# Antibody Fv variants against a HigA family antitoxin

The target was a HigA family addiction module antidote protein from Enterobacterales.

Target sequence: MTKHNPPHAGEIIADIMEDLDIGIRELARALAVAPSSASHMVAGLTSITPEMAIKLSAVLGSTPAMWLRIQAAYDLDRAEKAVDLSVLNSRYKPEPL

Starting Fv, numbered sequentially along each chain: VH: DVQLQESGPSLVKPSQTLSLTCSVTGDLVSRRSSSWIRKFPGNRLEYMGYVMRSGYKEYNPSLKSRISITRDTSKNQYYLDLNSVTTEDTATYYCANGMGKYWGQGTLVTVSA VL: DIVLTQSPATLSVTPGNSVSLSCRASQSIRNFLHWYQQKSHESPRLLIKFASTLESGIPSRFSGSGSGTDFTLSINSVETEDFGMYFCQQSKDFIATFGGGTKLEIK

Structure prediction before any mutation:
């Protein structure tokens, strides 16, 4: 049984760039951002903001909500690996009727 | 040159799993998105789903509970598994690379008792 | 789901004449519309990507136009090799959908 970690949005952007045969400079021009900003995003060094999600939807397709969901899935997977649930208190018991 | 070739059974009984293989030459399966498309009698095309080189997958919602697309990079192959088939799954199945730049020749699969 | 409606279903043309094929989307897909040709016993072949960009190796008699919801594939001076099925496909959603196709046949 093989399972993949959810990719960061930058990996998906890079996948689309490879399929379209476009590079960082072309992506940056299409998004109206600096090449360094595009490079950092594709490398997963920055999170997808709502503004960037709108731009990605216009340039690469999908919806802003989908781009944000991709980012959230990645962040949640990392957080689940880091959060220690055993220290949380789940002993709340409301008074029985 | 990039070439894709479908292989697998041409006849499957209802309720069984349809399993197809796409063999890729001239490119690595790990370099581009890997997708499956089918063409029903009457020329209707349906995009079934894909797996990107990063492992990101999307499946057609109408097939979500029945479909699996997987890869074996050591064999340079990717696969379609479609569970619980019915006669409505009778179609020509194509594998395709990425955004539809390269297509296999297609394989007719008939679902019949 | 984004529905693509192609018209006409069949288009008969004498070689040398020009034709236009229509694809209409149920909601705006901006320029995320692609055109394929499929001849008998062949796989689909990408012709036009992103509404108007000609794929490498496709003859210049093919052109695409439109944005939003209404798209057109034009073939100037149809040649005998052009007869077959034509499909539009949207990629606005990560899961694409196809139109029902237009059959281009000899008159």
């Amino acid at each position: 049984m093989t399972k993949h970690n959810p990719p960061h949005a930058g990996e998906i952007i890079a996948d689309i760039m490879e399929d379209l045969d476009i590079g960082i400079r072309e992506l940056a021009r299409a998004l109206a951002v600096a090449p360094s900003s595009a490079s950092h995003m594709v490398a997963g060094l920055t999170s997808i903001t709502p503004e960037m999600a709108i731009k990605l939807s216009a340039v690469l397709g999908s919806t802003p909500a989908m781009w944000l969901r991709i980012q959230a899935a990645y962040d949640l997977d990392r957080a689940e690996k880091a959060v220690d649930l055993s220290v949380l208190n789940s002993r709340y018991k409301p008074e029985p009727l | 040159d990039v070439q894709l070739q479908e292989s697998g059974p041409s006849l499957v009984k209802p309720s069984q799993t349809l399993s197809l293989t796409c063999s890729v030459t001239g490119d690595l399966v790990s370099r581009r998105s890997s997708s499956w498309i089918r063409k029903f009698p009457g020329n209707r095309l349906e995009y079934m789903g894909y797996v990107m080189r990063s492992g990101y997958k999307e499946y057609n919602p109408s097939l979500k509970s029945r479909i699996s697309i997987t890869r074996d990079t050591s064999k340079n192959q990717y696969y379609l598994d479609l569970n619980s088939v019915t006669t409505e799954d009778t179609a020509t199945y194509y594998c395709a690379n990425g955004m539809g730049k390269y297509w296999g020749q297609g394989t007719l699969v008939t679902v019949s008792a | 789901d984004i529905v693509l409606t192609q018209s006409p279903a069949t288009l008969s043309v004498t070689p040398g004449n020009s034709v236009s094929l229509s694809c209409r989307a149920s909601q705006s897909i901006r320029n995320f519309l692609h055109w394929y040709q499929q001849k008998s016993h062949e796989s689909p072949r990408l012709l036009i990507k992103f509404a108007s960009t000609l794929e490498s190796g496709i003859p210049s008699r093919f052109s695409g136009s439109g944005s939003g919801t209404d798209f057109t594939l034009s073939i100037n001076s149809v040649e005998t090799e052009d007869f077959g099925m034509y499909f539009c496909q949207q990629s606005k959603d990560f899961i694409a959908t196809f139109g029902g196709g237009t059959k281009l046949e000899i008159k």

All structures and binding outcomes here were computed rather than measured.

1. Heavy-chain p.Ser33Thr, compared with the starting sequence, gave better predicted binding. In CDR-H1, serine and threonine both hydrogen-bonded to target Asp19 through side chain and backbone, so the contacts did not explain the gain. Threonine's extra methyl group may have helped hold the hydroxyl in position. This variant became the parent sequence.

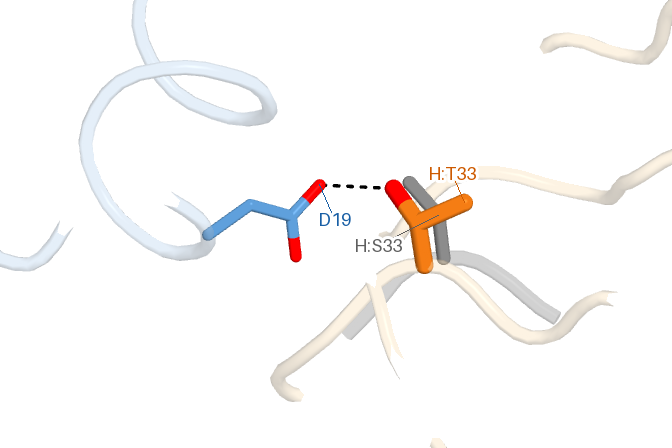
Heavy-chain p.Ser33Thr beside target Asp19, with the old side chain in gray, the new one in orange and target residues in blue. These views use one predicted model apiece and draw its polar contacts as dashes; the text follows the consensus of the predictions, so the two can differ.

2. For the heavy-chain p.Ser54Lys variant, binding was expected to be far weaker than the parent sequence's. Ser54, in CDR-H2, had hydrogen-bonded to target Asp15 through its hydroxyl and backbone. With lysine, the complex could not be modelled reliably. A positive charge might seem suited to an aspartate, but the short hydroxyl probably offered a geometry that lysine could not match. The substitution was dropped.

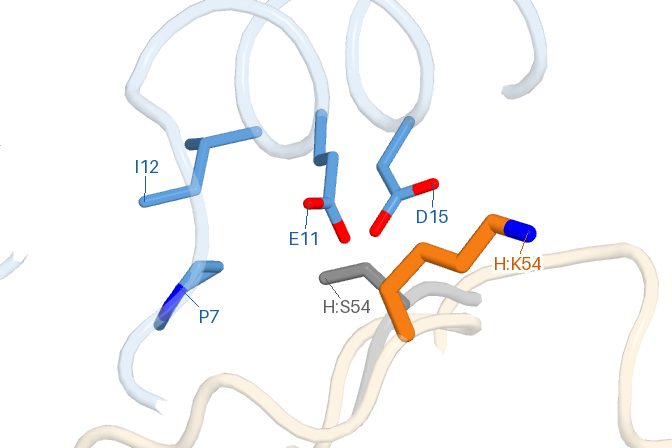
Heavy-chain p.Ser54Lys with target Pro7, Glu11, Ile12 and Asp15.

3. As far as predicted binding went, heavy-chain p.Tyr56Phe was roughly neutral. The CDR-H2 tyrosine lay against target Pro7 and Ile12. Phenylalanine kept those contacts and reached target Met66 and Ile70, while heavy-chain Arg53 gained a salt bridge to target Glu18. The ring apparently mattered more than its hydroxyl on this nonpolar patch. The parent sequence kept tyrosine.

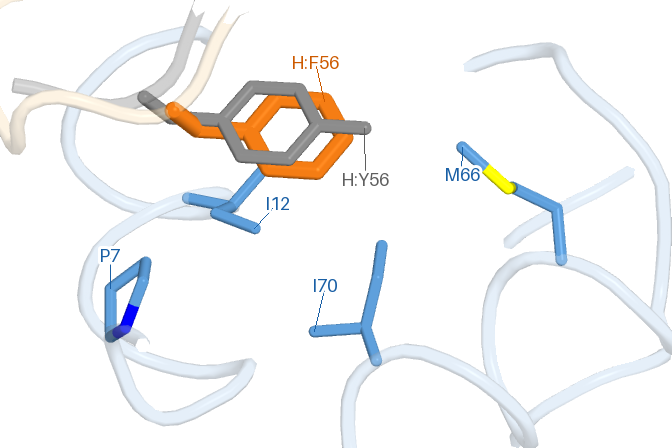
Heavy-chain p.Tyr56Phe with target Pro7, Ile12, Met66 and Ile70.

4. Heavy-chain p.Met52Phe was a large predicted loss for binding. Both side chains rested against target Ile12 and Asp15 from CDR-H2. Heavy-chain Arg53 gained a backbone hydrogen bond to target Asp15, but heavy-chain Met99 lost contact with target Leu20. These shifts hardly accounted for so large a loss, though a rigid ring may have fitted the target helix less well than flexible methionine. Met52 stayed.

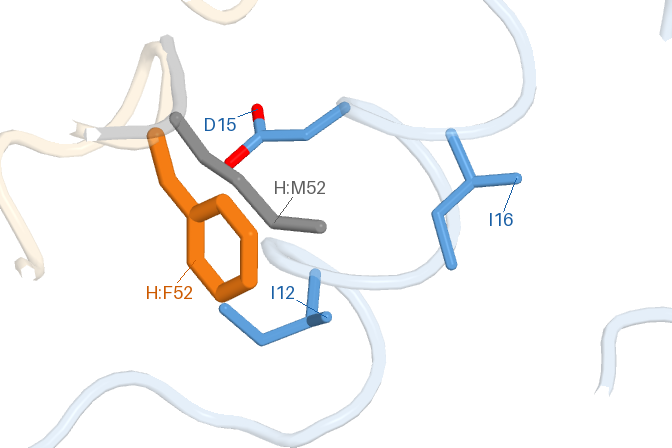
Heavy-chain p.Met52Phe with target Ile12, Asp15 and Ile16.

5. Heavy-chain p.Thr33Ala/light-chain p.Phe50Gln, set against the parent sequence, gave far worse predicted binding. Alanine lost the hydrogen bonds to target Asp19 and only grazed target Asp15. In CDR-L2, glutamine still met target Leu20, but put a polar amide against a nonpolar side chain.

Heavy-chain Arg32 also lost its bonds to target Glu18 and Asp21, and light-chain Lys92 its hydrogen bond to the target Ser57 side chain, although light-chain Lys49 gained a salt bridge to target Asp21. Either substitution could have been responsible, and neither was kept.

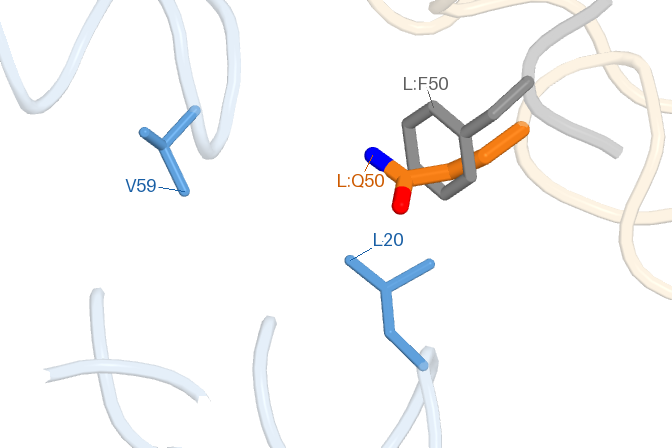
Light-chain p.Phe50Gln with target Leu20 and Val59.

6. With heavy-chain p.Arg53Tyr/p.Gly55Val, binding was expected to be weaker than with the parent sequence. Arg53, in CDR-H2, had formed a salt bridge with target Asp15 and a hydrogen bond to the target Glu11 backbone, whereas tyrosine merely brushed Asp15. Position 55 made no lasting contact either way, and heavy-chain Ser54 newly touched target Glu11. Losing a positive charge beside an acidic helix was a plausible cause, but valine could also have strained the loop. Both were discarded.

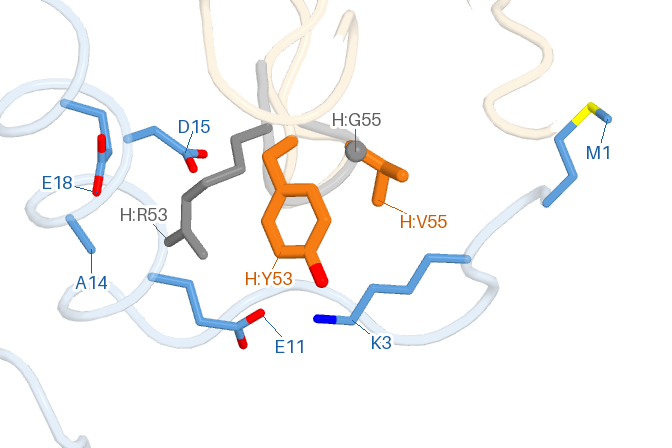
Heavy-chain p.Arg53Tyr/p.Gly55Val with target residues including Glu11, Ala14, Asp15 and Glu18.

7. In terms of predicted binding, heavy-chain p.Lys101Glu was beneficial. This CDR-H3 lysine had formed a salt bridge with target Asp21 in the starting model but had no stable contact in the parent sequence. Glutamate only skimmed target Asp19, while heavy-chain Arg32 gained a hydrogen bond to that residue's backbone. An acid near target aspartates was an unlikely direct help, so it may have acted by positioning Arg32. This variant became the parent sequence.

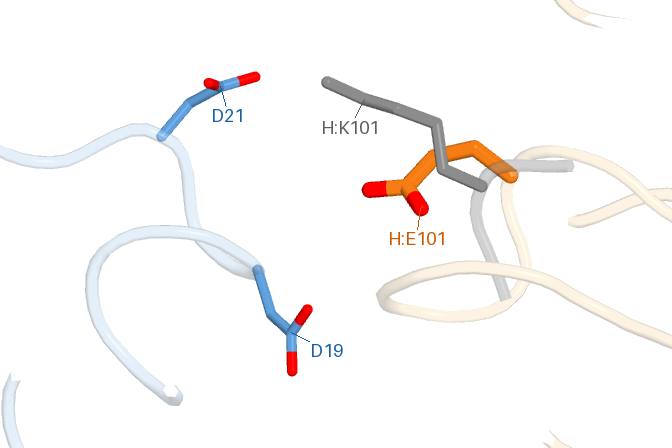
Heavy-chain p.Lys101Glu with target Asp19 and Asp21.

8. Heavy-chain p.Arg53Thr/p.Ser54Arg was a predicted loss for binding. The pair effectively swapped roles at target Asp15, with Thr53 supplying hydrogen bonds and Arg54 the salt bridge, along with a backbone bond and contact with target Glu11. However, Arg53's contacts with target Ala14, Glu18 and the Glu11 backbone disappeared, as did the salt bridge from heavy-chain Arg31 to target Glu18. The placement of charge and hydroxyl seemed to matter as well as their presence. The parent sequence stood.

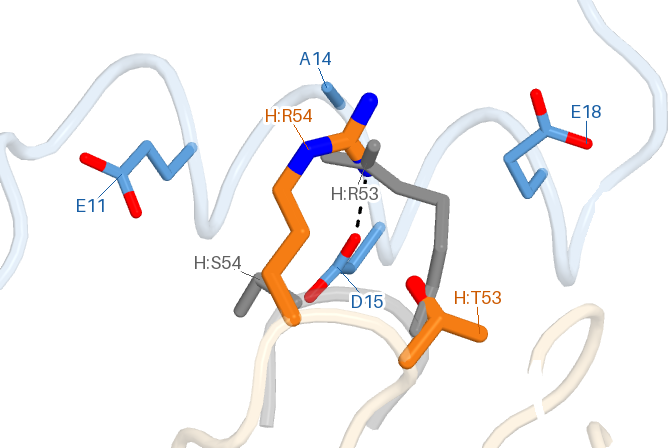
Heavy-chain p.Arg53Thr/p.Ser54Arg with target Glu11, Ala14, Asp15 and Glu18.

9. Heavy-chain p.Tyr56Arg/light-chain p.Phe50Leu, relative to the parent sequence, gave far worse predicted binding. Arginine touched target Ile12 and Ile70 but lost Pro7, and the smaller leucine scarcely reached target Leu20. The heavy-chain Arg31 salt bridge to target Glu18 and the light-chain Lys92 bond to the target Ser57 side chain also went. Both substitutions removed an aromatic ring from a nonpolar contact, and their effects could not be separated. Neither was retained.

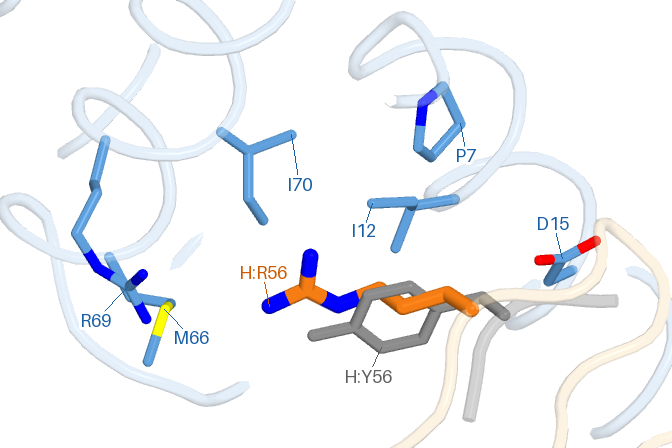
Heavy-chain p.Tyr56Arg with target Pro7, Ile12, Asp15, Met66, Arg69 and Ile70.

10. For the heavy-chain p.Ser54Gly/light-chain p.Lys92Arg variant, binding was expected to fall below the parent sequence's. Glycine kept only the backbone hydrogen bond to target Asp15. In CDR-L3, arginine preserved the bonds to target Ser62 but bound the backbone of target Ser57 instead of its side chain.

Heavy-chain Met52 gained contact with target Ile16, and heavy-chain Arg53 traded its bond to the target Glu11 backbone for a salt bridge to Glu18. Light-chain Arg30 lost a bond to the target Ala58 backbone. The missing hydroxyl may have contributed, but its effect was not isolated. Both substitutions were dropped.

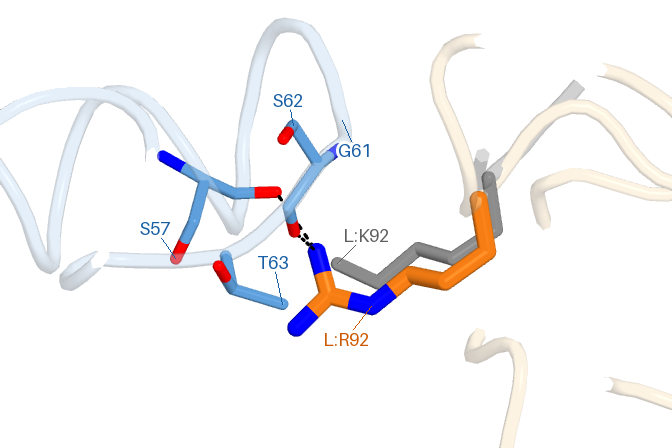
Light-chain p.Lys92Arg with target Ser57, Gly61, Ser62 and Thr63.

11. As for predicted binding, heavy-chain p.Met52His was strongly detrimental. Methionine had lain against target Asp15, and histidine gave no dependable binding arrangement whose contacts could be read. Together with the phenylalanine result, this suggested that the site suited a flexible chain better than a ring, whether polar or nonpolar. The parent sequence was unchanged.

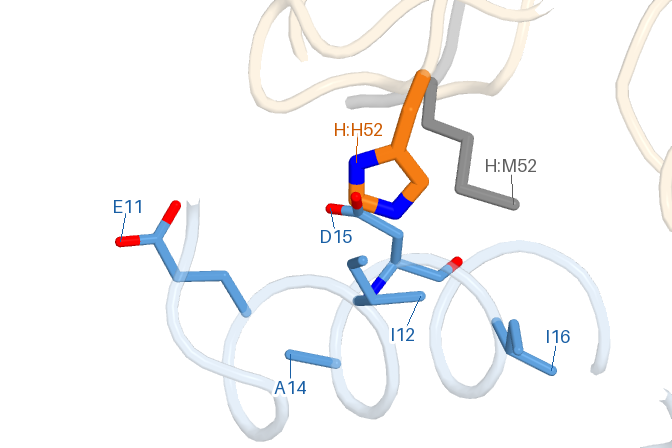
Heavy-chain p.Met52His laid onto the parent sequence's pose, with target Glu11, Ile12, Ala14, Asp15 and Ile16.

12. Heavy-chain p.Thr33Asn was a large predicted loss for binding. Threonine had hydrogen-bonded to target Asp19 through side chain and backbone, while the asparagine variant could not be placed on the target with confidence. Asparagine can also donate hydrogen bonds, so the site probably depended on the short reach of a hydroxyl. Thr33 stayed.

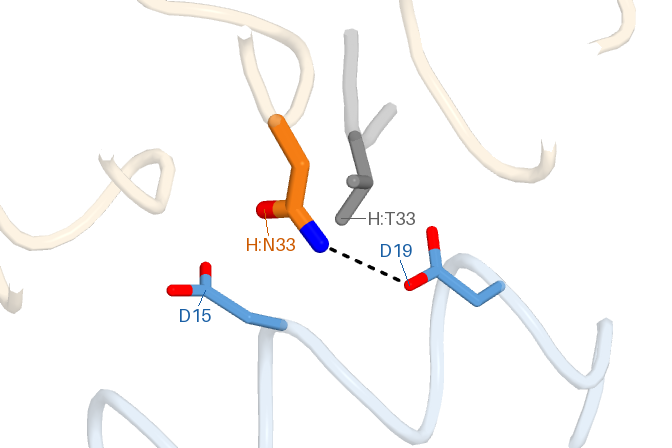
Heavy-chain p.Thr33Asn with target Asp15 and Asp19.

13. Heavy-chain p.Arg32Gln, against the parent sequence, gave far worse predicted binding. From CDR-H1, arginine had bonded to the backbones of target Glu18 and Asp19 and formed a salt bridge with Asp21. Glutamine held none of these. Heavy-chain Arg31 and Arg53 also lost their bonds to target Glu18 and Glu11, respectively, while heavy-chain Ser54 gained a backbone bond to target His4. Arginine's length and charge appeared to anchor the end of this target helix, and it was retained.

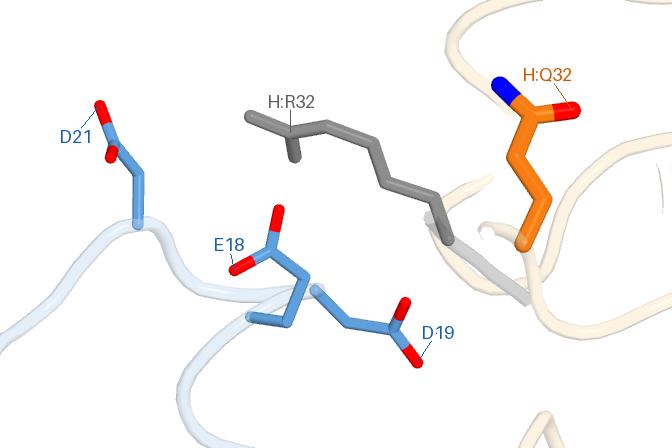
Heavy-chain p.Arg32Gln with target Glu18, Asp19 and Asp21.

14. With heavy-chain p.Arg31Val/p.Gly98Lys, binding was expected to be weaker than the parent sequence's. Valine in CDR-H1 replaced a salt bridge to target Glu18 with a glancing contact. In CDR-H3, lysine came no nearer to a firm contact with target Asp19 than glycine had. Heavy-chain Arg32 and Arg53 lost their bonds to the target Asp19 and Glu11 backbones, respectively. The lost ion pair was a plausible contributor, though lysine may also have disturbed its loop. Neither was carried forward.

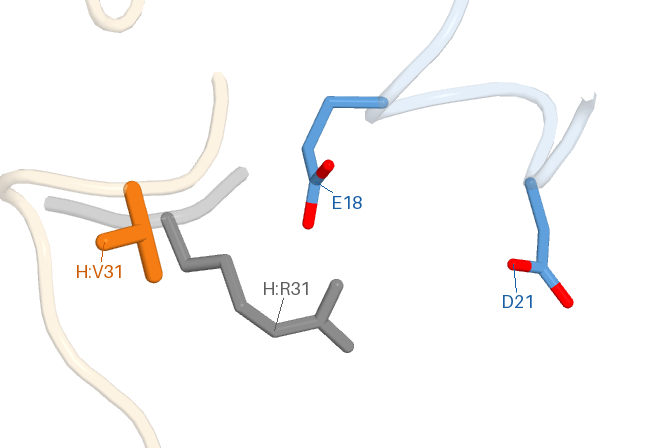
Heavy-chain p.Arg31Val with target Glu18 and Asp21.

15. As far as predicted binding was concerned, heavy-chain p.Ser30Asp/light-chain p.Phe94Trp was beneficial. Position 30, in CDR-H1, made no persistent contact before or after. In CDR-L3, phenylalanine had touched target Ser62, Met66 and Ile70. Tryptophan gave up Met66, added Ile12, Ile16, Gly61 and Trp67, and hydrogen-bonded to the target Leu60 backbone.

Heavy-chain Met52 gained contact with target Ile16, while heavy-chain Arg53 lost its bond to target Glu11. The larger indole, with its NH donor, plausibly filled this mostly nonpolar pocket better, but it was not tested apart from Asp30. Both entered the parent sequence.

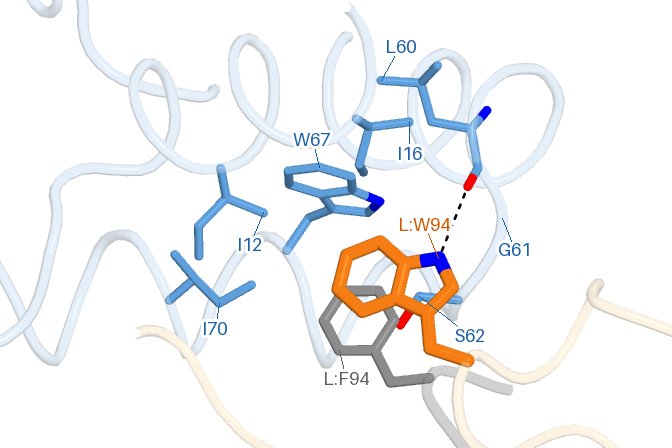
Light-chain p.Phe94Trp with target Ile12, Ile16, Leu60, Gly61, Ser62, Trp67 and Ile70.

16. Heavy-chain p.Tyr56Arg, this time alone, was a predicted loss for binding. Tyrosine had covered target Pro7, Ile12 and Ile70. Arginine kept only Ile12 and brought its positive charge close to target Lys3. Heavy-chain Met52 lost target Ile12 and Ile16, and light-chain Trp94 lost its bond to target Leu60, although Trp94 picked up target Met66 and heavy-chain Ser54 touched target Glu11. Poorer nonpolar packing and charge repulsion were the likely causes. Tyr56 stayed.

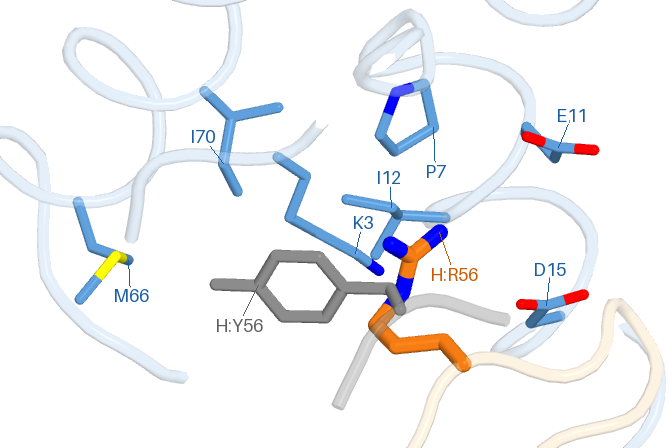
Heavy-chain p.Tyr56Arg with target residues including Lys3, Pro7, Ile12 and Ile70.

The best design was variant 15, carrying heavy-chain p.Ser30Asp/p.Ser33Thr/p.Lys101Glu and light-chain p.Phe94Trp. Its interface was modelled with confidence, and it was predicted to bind far better than the starting sequence.

Final sequence: VH: DVQLQESGPSLVKPSQTLSLTCSVTGDLVDRRTSSWIRKFPGNRLEYMGYVMRSGYKEYNPSLKSRISITRDTSKNQYYLDLNSVTTEDTATYYCANGMGEYWGQGTLVTVSA VL: DIVLTQSPATLSVTPGNSVSLSCRASQSIRNFLHWYQQKSHESPRLLIKFASTLESGIPSRFSGSGSGTDFTLSINSVETEDFGMYFCQQSKDWIATFGGGTKLEIK

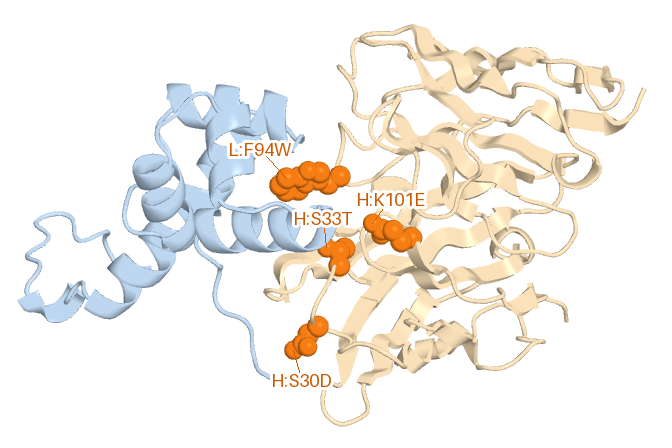
The whole final complex, with the target in pale blue, the binder in pale orange and side chains that differ from the start as orange spheres.

Along the target's acidic helix, the predictions favored precisely placed charges and short hydroxyls. Heavy-chain Arg31, Arg32 and Arg53 paired with target Glu18, Asp21 and Asp15, respectively, with the clearest evidence for Arg32. Heavy-chain Thr33 bonded to target Asp19, and heavy-chain Ser54 to target Asp15.

On the nonpolar surface, they favored flexible methionine at heavy-chain 52 and tyrosine or phenylalanine at heavy-chain 56. Tryptophan at light-chain 94 and phenylalanine at light-chain 50 also appeared suitable, though both were judged only in paired substitutions. The final model was further held by heavy-chain Met99 against target Asp19 and Leu20, and by light-chain Arg30, Phe32 and Lys92 along target Ser57 to Ser62.

In the heavy chain, the predictions argued against rings at 52, loss of the hydroxyl at 33 or 54, and removal of the arginine at 32. They also discouraged adding positive charge simply because the target helix was acidic: arginine at 56 was unfavorable, and glutamate was preferred to lysine at 101.